# A nanobody against a Gemmatimonadota MmcQ/YjbR protein

## The starting design and how it sits

The starting design is a 114-residue nanobody (VHH), modelled against a largely helical patch of an MmcQ/YjbR family DNA-binding protein from Gemmatimonadota.

Starting nanobody: QVQLQESGGGLVQAGGSLRLSCAASGSILDGNFWGWYRQAPGKQREFVAISSDYMTLYAGSVKGRFTISRDNAKNTVYLQMNSLEPEDTAVYYCNVLADNRDYWGQGTQVTVSA

Target: MSAADLPADAGPPADRNALDRVRAICLSLPEAFEQAAWGEPTFRVRKKIFAMHASAGTHHGRGRDGLWCAAPVGVQQMLVRARPDAYFIPPYVGVKGWIGIHIDAVDDAELRGLIIQSYCRIAPRKLQALVED

Here is the predicted structure of the unmutated complex.
């Protein structure tokens, strides 16, 4: 079996579609850019990460494409309790209150809201004012 | 200290509508999460709707039927409940999550008859 055959068979369309959905939202935000860390896309503003992608096929993905976002204090527990099918405590940054999102369990409006909430916690206030509805 | 007071509950026939209100004793909605939970007899309190400045989230069982909103001038949050079903019968609680503290109202009873 060639390497080309294996990637095509191993990658479900939803996994690739998930990262495309995340990129479309994250990179629309003022001065946001993508930079890889630990072999995964991260999304940053002024050097700080506001969203981290976790691929389904990696240890951190746990079989599903995930996105880790900053969240206000207490929101992580609230979201995980409310929708355990969609939200989880991510590794490493979970102890700091970040929220993990199973991307396939949320629609684009919900995903956008979570990403914007994280961005606005991280970005300078001047850039927050440029976020378009 | 924040105090929350719900109103607008009552008895309604299936298919009907109600609008719940929650008055806050201070301006605490900006920058925080606020929303509605409910507790039916013999069940645990469950999430209904949560909102902030940038996001709104609904429980799957109410999505498309319920709408959460706010009026900042009145420091009031609302839950518009349409197409009510008997399984929506519960005590509904207003909630604000600010600085890792939950503030809760006393609850308002909603009863949906068949």
């Amino acid at each position: 079996m060639s390497a080309a055959d294996l990637p095509a068979d191993a990658g479900p369309p939803a996994d690739r579609n998930a990262l495309d959905r995340v990129r479309a939202i994250c990179l629309s935000l003022p001065e946001a850019f993508e930079q890889a860390a630990w072999g995964e896309p991260t999304f940053r503003v002024r050097k700080k990460i506001f969203a981290m992608h976790a691929s389904a096929g990696t240890h951190h993905g746990r079989g599903r494409d995930g996105l880790w976002c900053a969240a206000p204090v207490g929101v992580q527990q609230m979201l995980v309790r409310a929708r355990p099918d969609a939200y989880f405590i991510p590794p490493y940054v979970g102890v700091k209150g970040w929220i993990g999102i199973h991307i396939d369990a949320v629609d684009d409006a919900e995903l956008r809201g979570l990403i914007i909430q994280s961005y606005c916690r991280i970005a300078p206030r001047k850039l927050q004012a440029l976020v378009e509805d | 200290q924040v105090q929350l007071q719900e109103s607008g509950g009552g008895l309604v026939q299936a298919g009907g509508s109600l609008r719940l209100s929650c008055a806050a004793s201070g301006s605490i909605l900006d920058g925080n999460f606020w929303g509605w939970y409910r507790q039916a007899p013999g069940k645990q309190r469950e999430f209904v709707a949560i909102s902030s400045d940038y996001m709104t989230l609904y429980a799957g069982s109410v999505k498309g039927r319920f709408t959460i909103s706010r009026d900042n001038a009145k420091n009031t949050v609302y839950l518009q409940m349409n197409s009510l079903e008997p399984e929506d019968t519960a005590v509904y609680y207003c909630n604000v999550l600010a600085d890792n503290r939950d503030y809760w109202g006393q609850g308002t009873q909603v009863t949906v008859s068949a």

Numbering runs sequentially along each chain, without an antibody scheme. The nanobody uses all three of its binding loops, the CDRs. F33 in CDR1 rests against target P72, V75, M78 and Q117. In CDR3, L97 meets target G74, V75 and M78, while N100 touches target V73.

CDR2 follows a target helix: binder L57 lies against its E110, M55 against its G113 and L114, and Y54 against its I116 and C120. Binder S52 hydrogen-bonds to target Q117. From the nanobody framework, F47 meets target A82 and R83, I50 touches target M78, and K63 forms a salt bridge with target D107.

All structures and outcomes here are computed, so each verdict reflects a prediction about the interface and no laboratory measurement. Each mutant is built on the best design so far and compared with it.

## CDR2 and the neighbouring framework

I50F + M55K gives a predicted loss. Binder I50 originally touches target M78, and M55 covers target G113 and L114, but the mutant cannot be placed reliably. One replacement adds bulk and the other adds charge, and this pair alone cannot tell their effects apart.

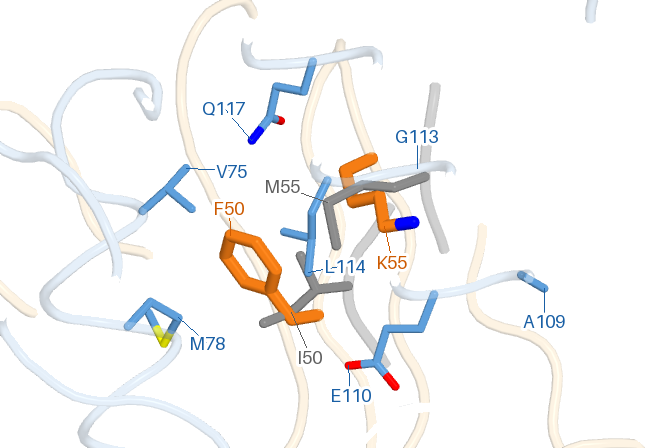
I50F + M55K near target M78, G113 and L114, with old side chains in gray, new ones in orange and target residues in blue. Here and below, any dashes link polar atoms that lie close in one sampled model; the discussion ignores those that don't recur across predictions.

M55K alone is also a predicted loss, so it needs no help from I50F to do harm. No dependable pose remains. Methionine offers a nonpolar surface to target G113 and L114, and lysine probably pays a price for bringing its charged tip out of water there.

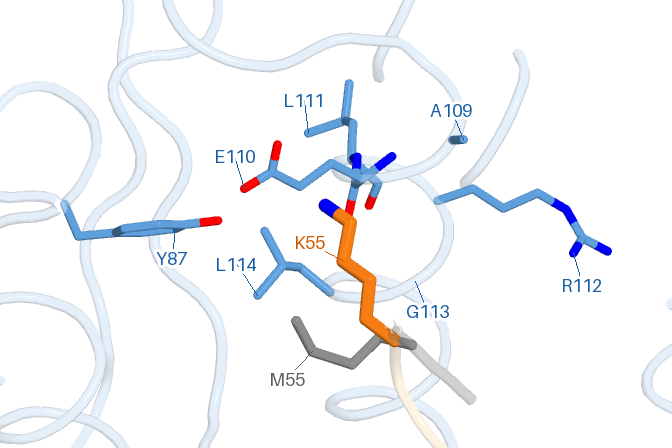
M55K, laid onto the earlier design's pose, beside target E110, G113 and L114.

With Y54I + L57R, the prediction is a loss. Binder Y54's contacts with target I116 and C120, and L57's with target E110, give way to an uncertain arrangement. Arginine near glutamate might suggest a salt bridge, but opposite charges need suitable geometry to pair. Either replacement could be responsible.

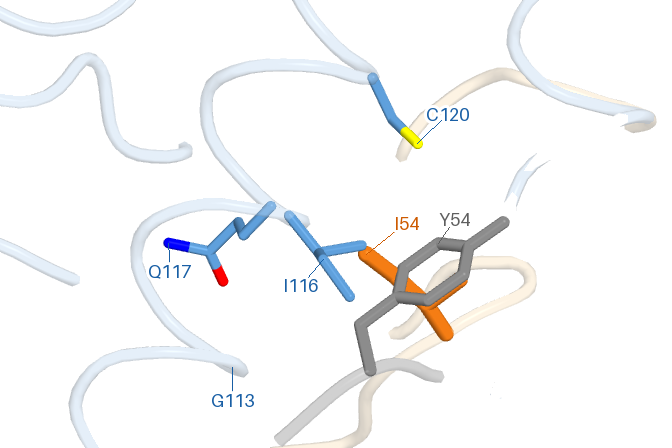
Y54I beside target G113, I116, Q117 and C120.

S52N brings a predicted gain and is carried forward. Both serine and asparagine hydrogen-bond to target Q117, while binder F33 gives up its contact with target P72. Asparagine's longer reach and amide group may make the bond more comfortably, although the contacts alone do not explain the gain.

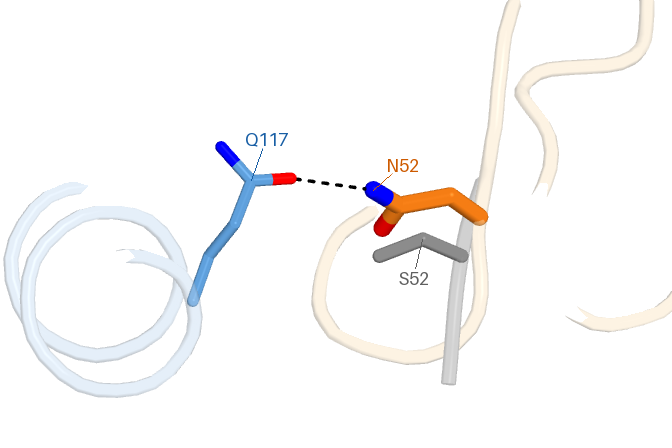
S52N beside target Q117.

Y54F leaves the prediction essentially unchanged, and tyrosine stays. In the best design so far, binder Y54 lies across target G113, I116, Q117 and C120, and phenylalanine covers the same residues. Since only the hydroxyl is removed, the ring appears to do the useful work.

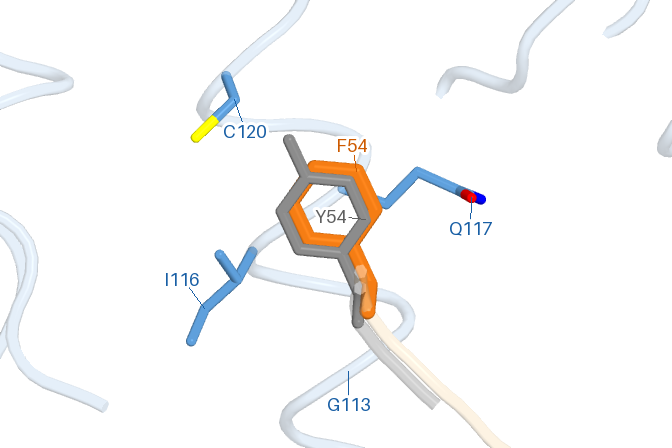
Y54F against target G113, I116, Q117 and C120.

I50V is neutral in the prediction and is not adopted. Valine is one carbon smaller than isoleucine but still reaches target M78. A smaller branched, nonpolar side chain seems sufficient for this contact.

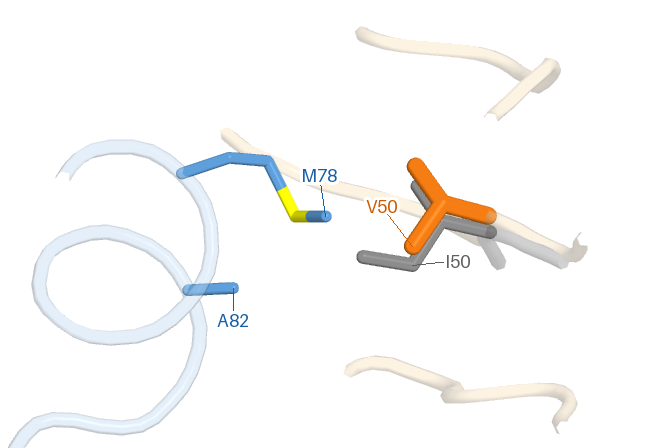
I50V near target M78 and A82.

## Side chains facing the target's helices

Y54V + L97T produces a large predicted loss. Beforehand, binder Y54 spans the target helix from G113 to C120, and L97 touches target G74 and M78. Afterwards, the placement is unreliable. Both replacements remove nonpolar surface and add a branch close to the backbone, so poorer packing is plausible at either site.

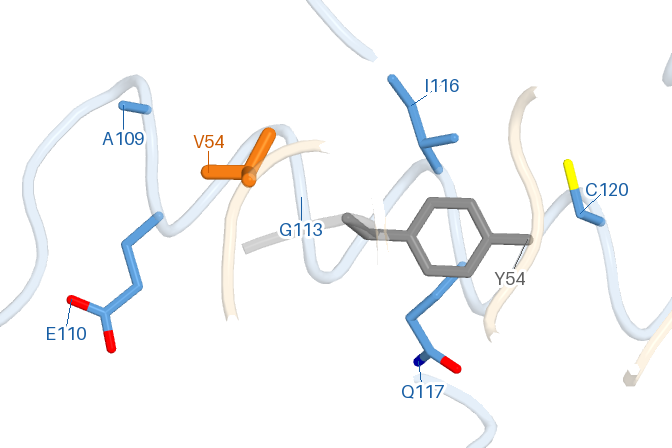
Y54V near target G113, I116, Q117 and C120.

For Y54F + L57G, the predicted loss is large, and the complex has no trustworthy pose. Because Y54F alone makes little difference, L57G is the likely cause. Glycine removes the side chain that rests against target E110 and may also loosen the CDR2 backbone.

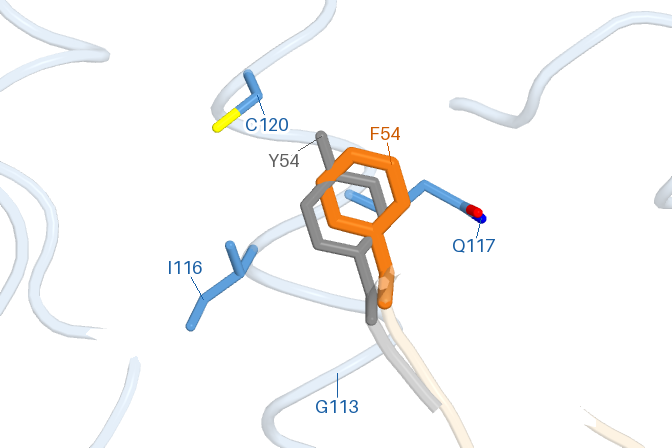
The Y54F replacement beside target G113, I116, Q117 and C120.

Y54K + L57H likewise comes out as a large predicted loss. The ring lying along target G113 to C120 becomes a flexible, charged chain, and the leucine against target E110 becomes a polar ring. Both could disturb packing, but their shares cannot be separated and the new contacts are uncertain.

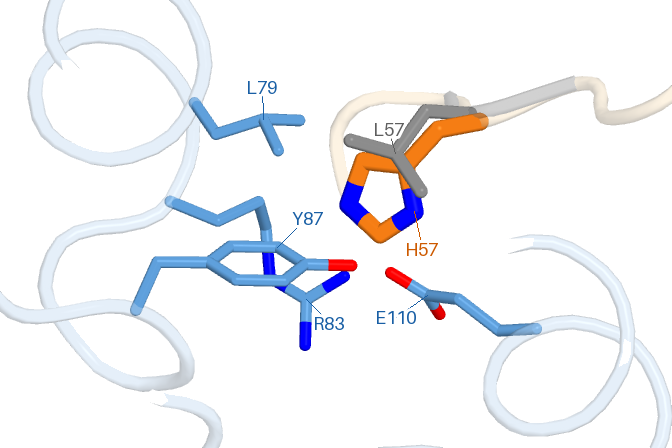
L57H, superimposed on the earlier design's pose, near target L79, R83, Y87 and E110.

L57E by itself causes a large predicted loss. Leucine sits against target E110, whereas the glutamate mutant finds no convincing placement. Repulsion between the two acids is a reasonable guess, but so is the loss of leucine's fit: even a charged target residue has a carbon stem that a nonpolar neighbour can lean on.

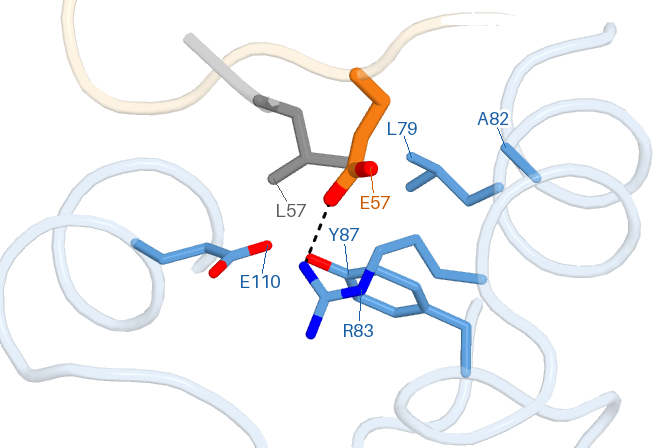
L57E among target L79, R83, Y87 and E110.

In CDR1, F33D leads to a large predicted loss. Phenylalanine covers target V75 and M78, and with aspartate the model cannot settle the complex. A short, charged side chain probably leaves this greasy patch poorly covered while being costly to bury itself.

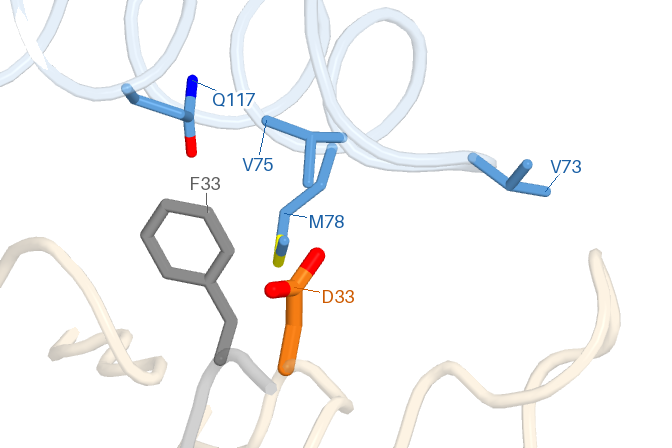
F33D near target V73, V75, M78 and Q117.

Back in CDR2, L57Q registers a large predicted loss. Leucine's contact with target E110 has no reliable counterpart in the mutant. Glutamine resembles glutamate but is uncharged, so repulsion cannot be the whole explanation at this position. Leucine's shape or nonpolar character seems to matter.

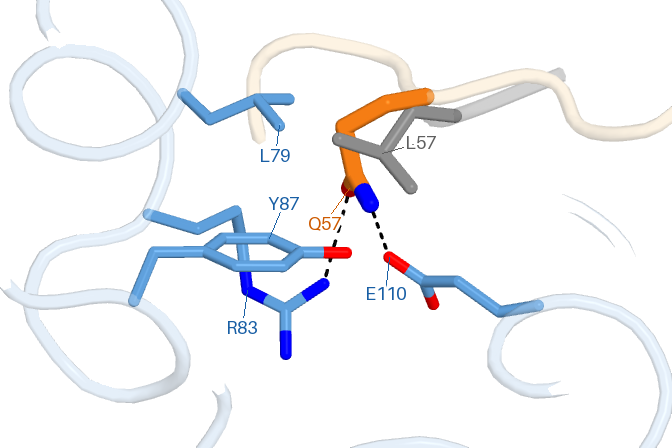
L57Q beside target L79, R83, Y87 and E110.

## CDR3 and the target loop at V73

N100Y results in a predicted loss. Asparagine touches target V73, while the tyrosine mutant's position is left in doubt. There may be too little room for an aromatic ring where CDR3 meets this target loop.

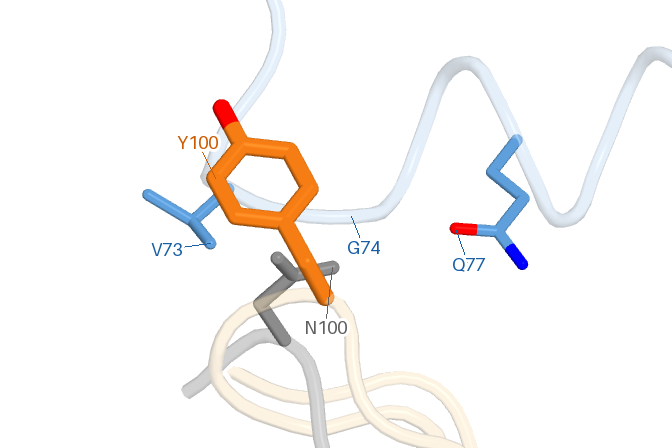
N100Y near target V73, G74 and Q77.

N100G yields a large predicted gain and joins S52N in the best design so far. Simple packing against target V73 becomes a hydrogen bond between the backbones of binder G100 and target V73. Binder L97 also regains contact with target V75. Glycine has no side chain and can adopt backbone angles that other residues find difficult, which probably lets the two main chains approach. Removing atoms can therefore create an interaction.

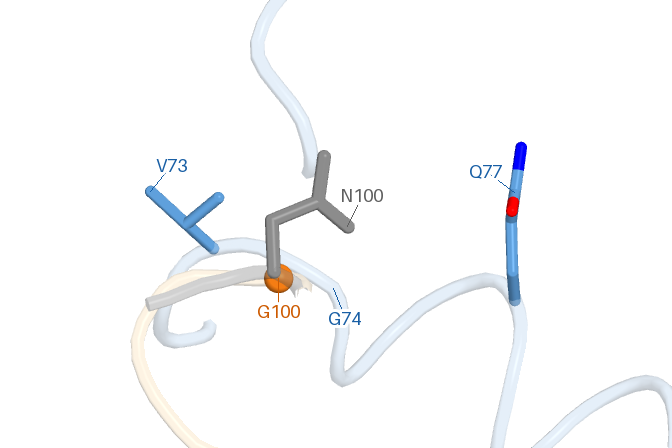
N100G near target V73, G74 and Q77.

The prediction for L97R is a large loss. Leucine now rests on target V75 and M78, and arginine leaves no credible pose. Like F33D, this replacement brings charge to that nonpolar patch. The two losses, with opposite charges, suggest that the patch prefers hydrocarbon.

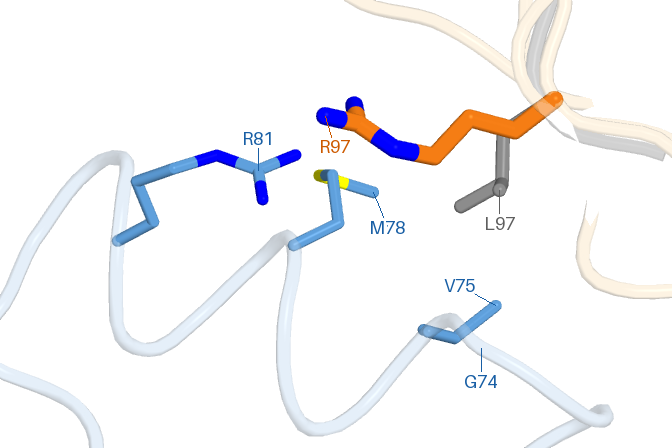
L97R, overlaid on the earlier design's pose, near target G74, V75, M78 and R81.

## Across CDR2 and CDR3

L57Y incurs a large predicted loss. Leucine's contact with target E110 again gives way to an unresolved complex. Tyrosine has ample nonpolar surface, but it is longer, flatter and tipped with a hydroxyl. Together with the other replacements here, it points to a need for both moderate size and nonpolar character.

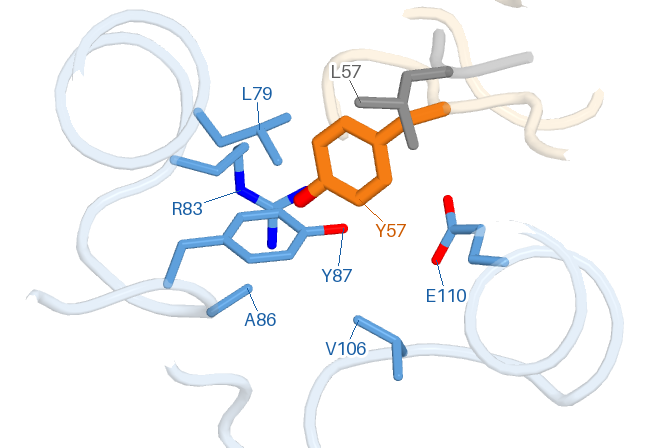
L57Y among target L79, R83, Y87, V106 and E110.

G100V amounts to a large predicted loss. The backbone hydrogen bond with target V73 disappears, and the new valine only grazes that residue. Pairing two valines may look attractive, but a branched side chain likely prevents the close approach or backbone shape that glycine allows.

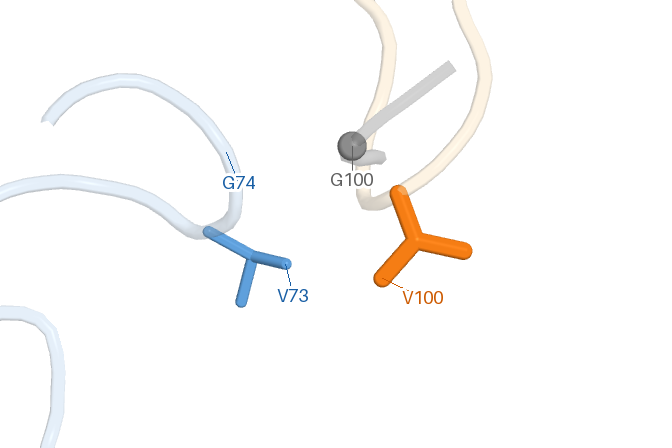
G100V beside target V73 and G74.

D53Q + M55Y delivers a predicted gain, and both replacements are kept. Binder position 53 has no consistent contact with the target as either aspartate or glutamine. Y55 retains methionine's contacts with target G113 and L114, and adds both packing and a hydrogen bond with target Q117. Binder L57 also picks up target Y87. The contacts make tyrosine a tempting explanation, but neither replacement is tested alone, and removing the charge at position 53 could help indirectly.

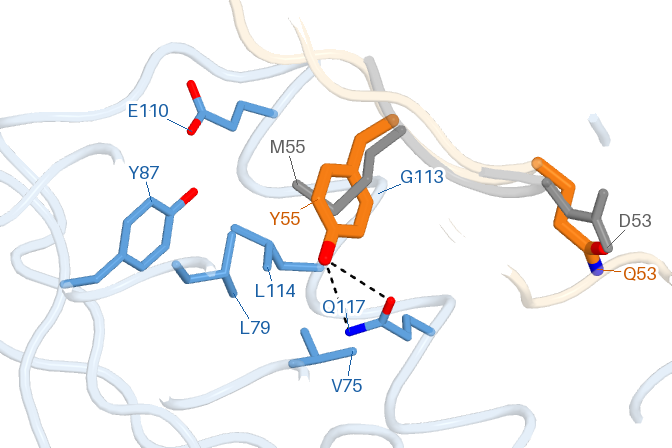
D53Q + M55Y with target Y87, G113, L114 and Q117.

## The whole interface

The best design overall carries S52N + D53Q + M55Y + N100G. It shows a large predicted gain over the start, and its interface is modelled with confidence.

Final nanobody: QVQLQESGGGLVQAGGSLRLSCAASGSILDGNFWGWYRQAPGKQREFVAISNQYYTLYAGSVKGRFTISRDNAKNTVYLQMNSLEPEDTAVYYCNVLADGRDYWGQGTQVTVSA

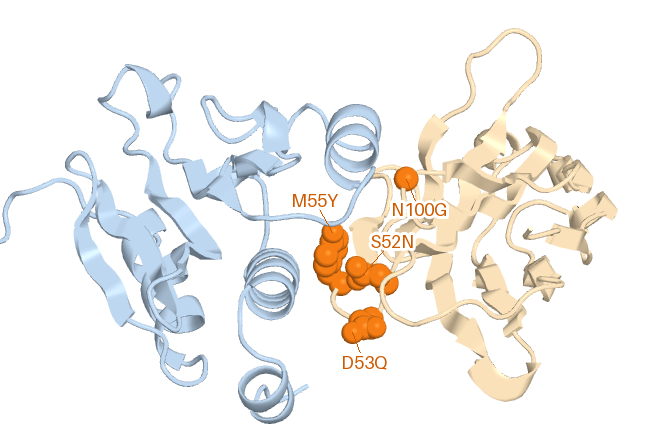
The whole final complex, with the target in pale blue, the binder in pale orange and side chains that differ from the start as orange spheres.

## What this target wants from a binder

The predictions favor nonpolar cover over target V75 and M78, supplied by binder F33 and L97. Isoleucine or valine at binder position 50 adds to the cover of M78. At the adjoining target loop, they favor glycine at binder position 100, whose backbone bonds to target V73. Framework F47 remains against target A82 and R83, though its importance is untested.

Along the target helix from E110 to C120, the favored binder has an aromatic ring at position 54, either tyrosine or phenylalanine, and leucine at 57. Asparagine at 52 and tyrosine at 55 both hydrogen-bond to target Q117, with the tyrosine supported only in combination with binder Q53.

The predictions argue against charge at binder positions 33, 55 and 97, bulky or branched side chains at 100, and exchanging L57 for something polar, much smaller or aromatic. Overall, they favor closely fitted nonpolar surfaces, with hydrogen bonds where the target offers a partner.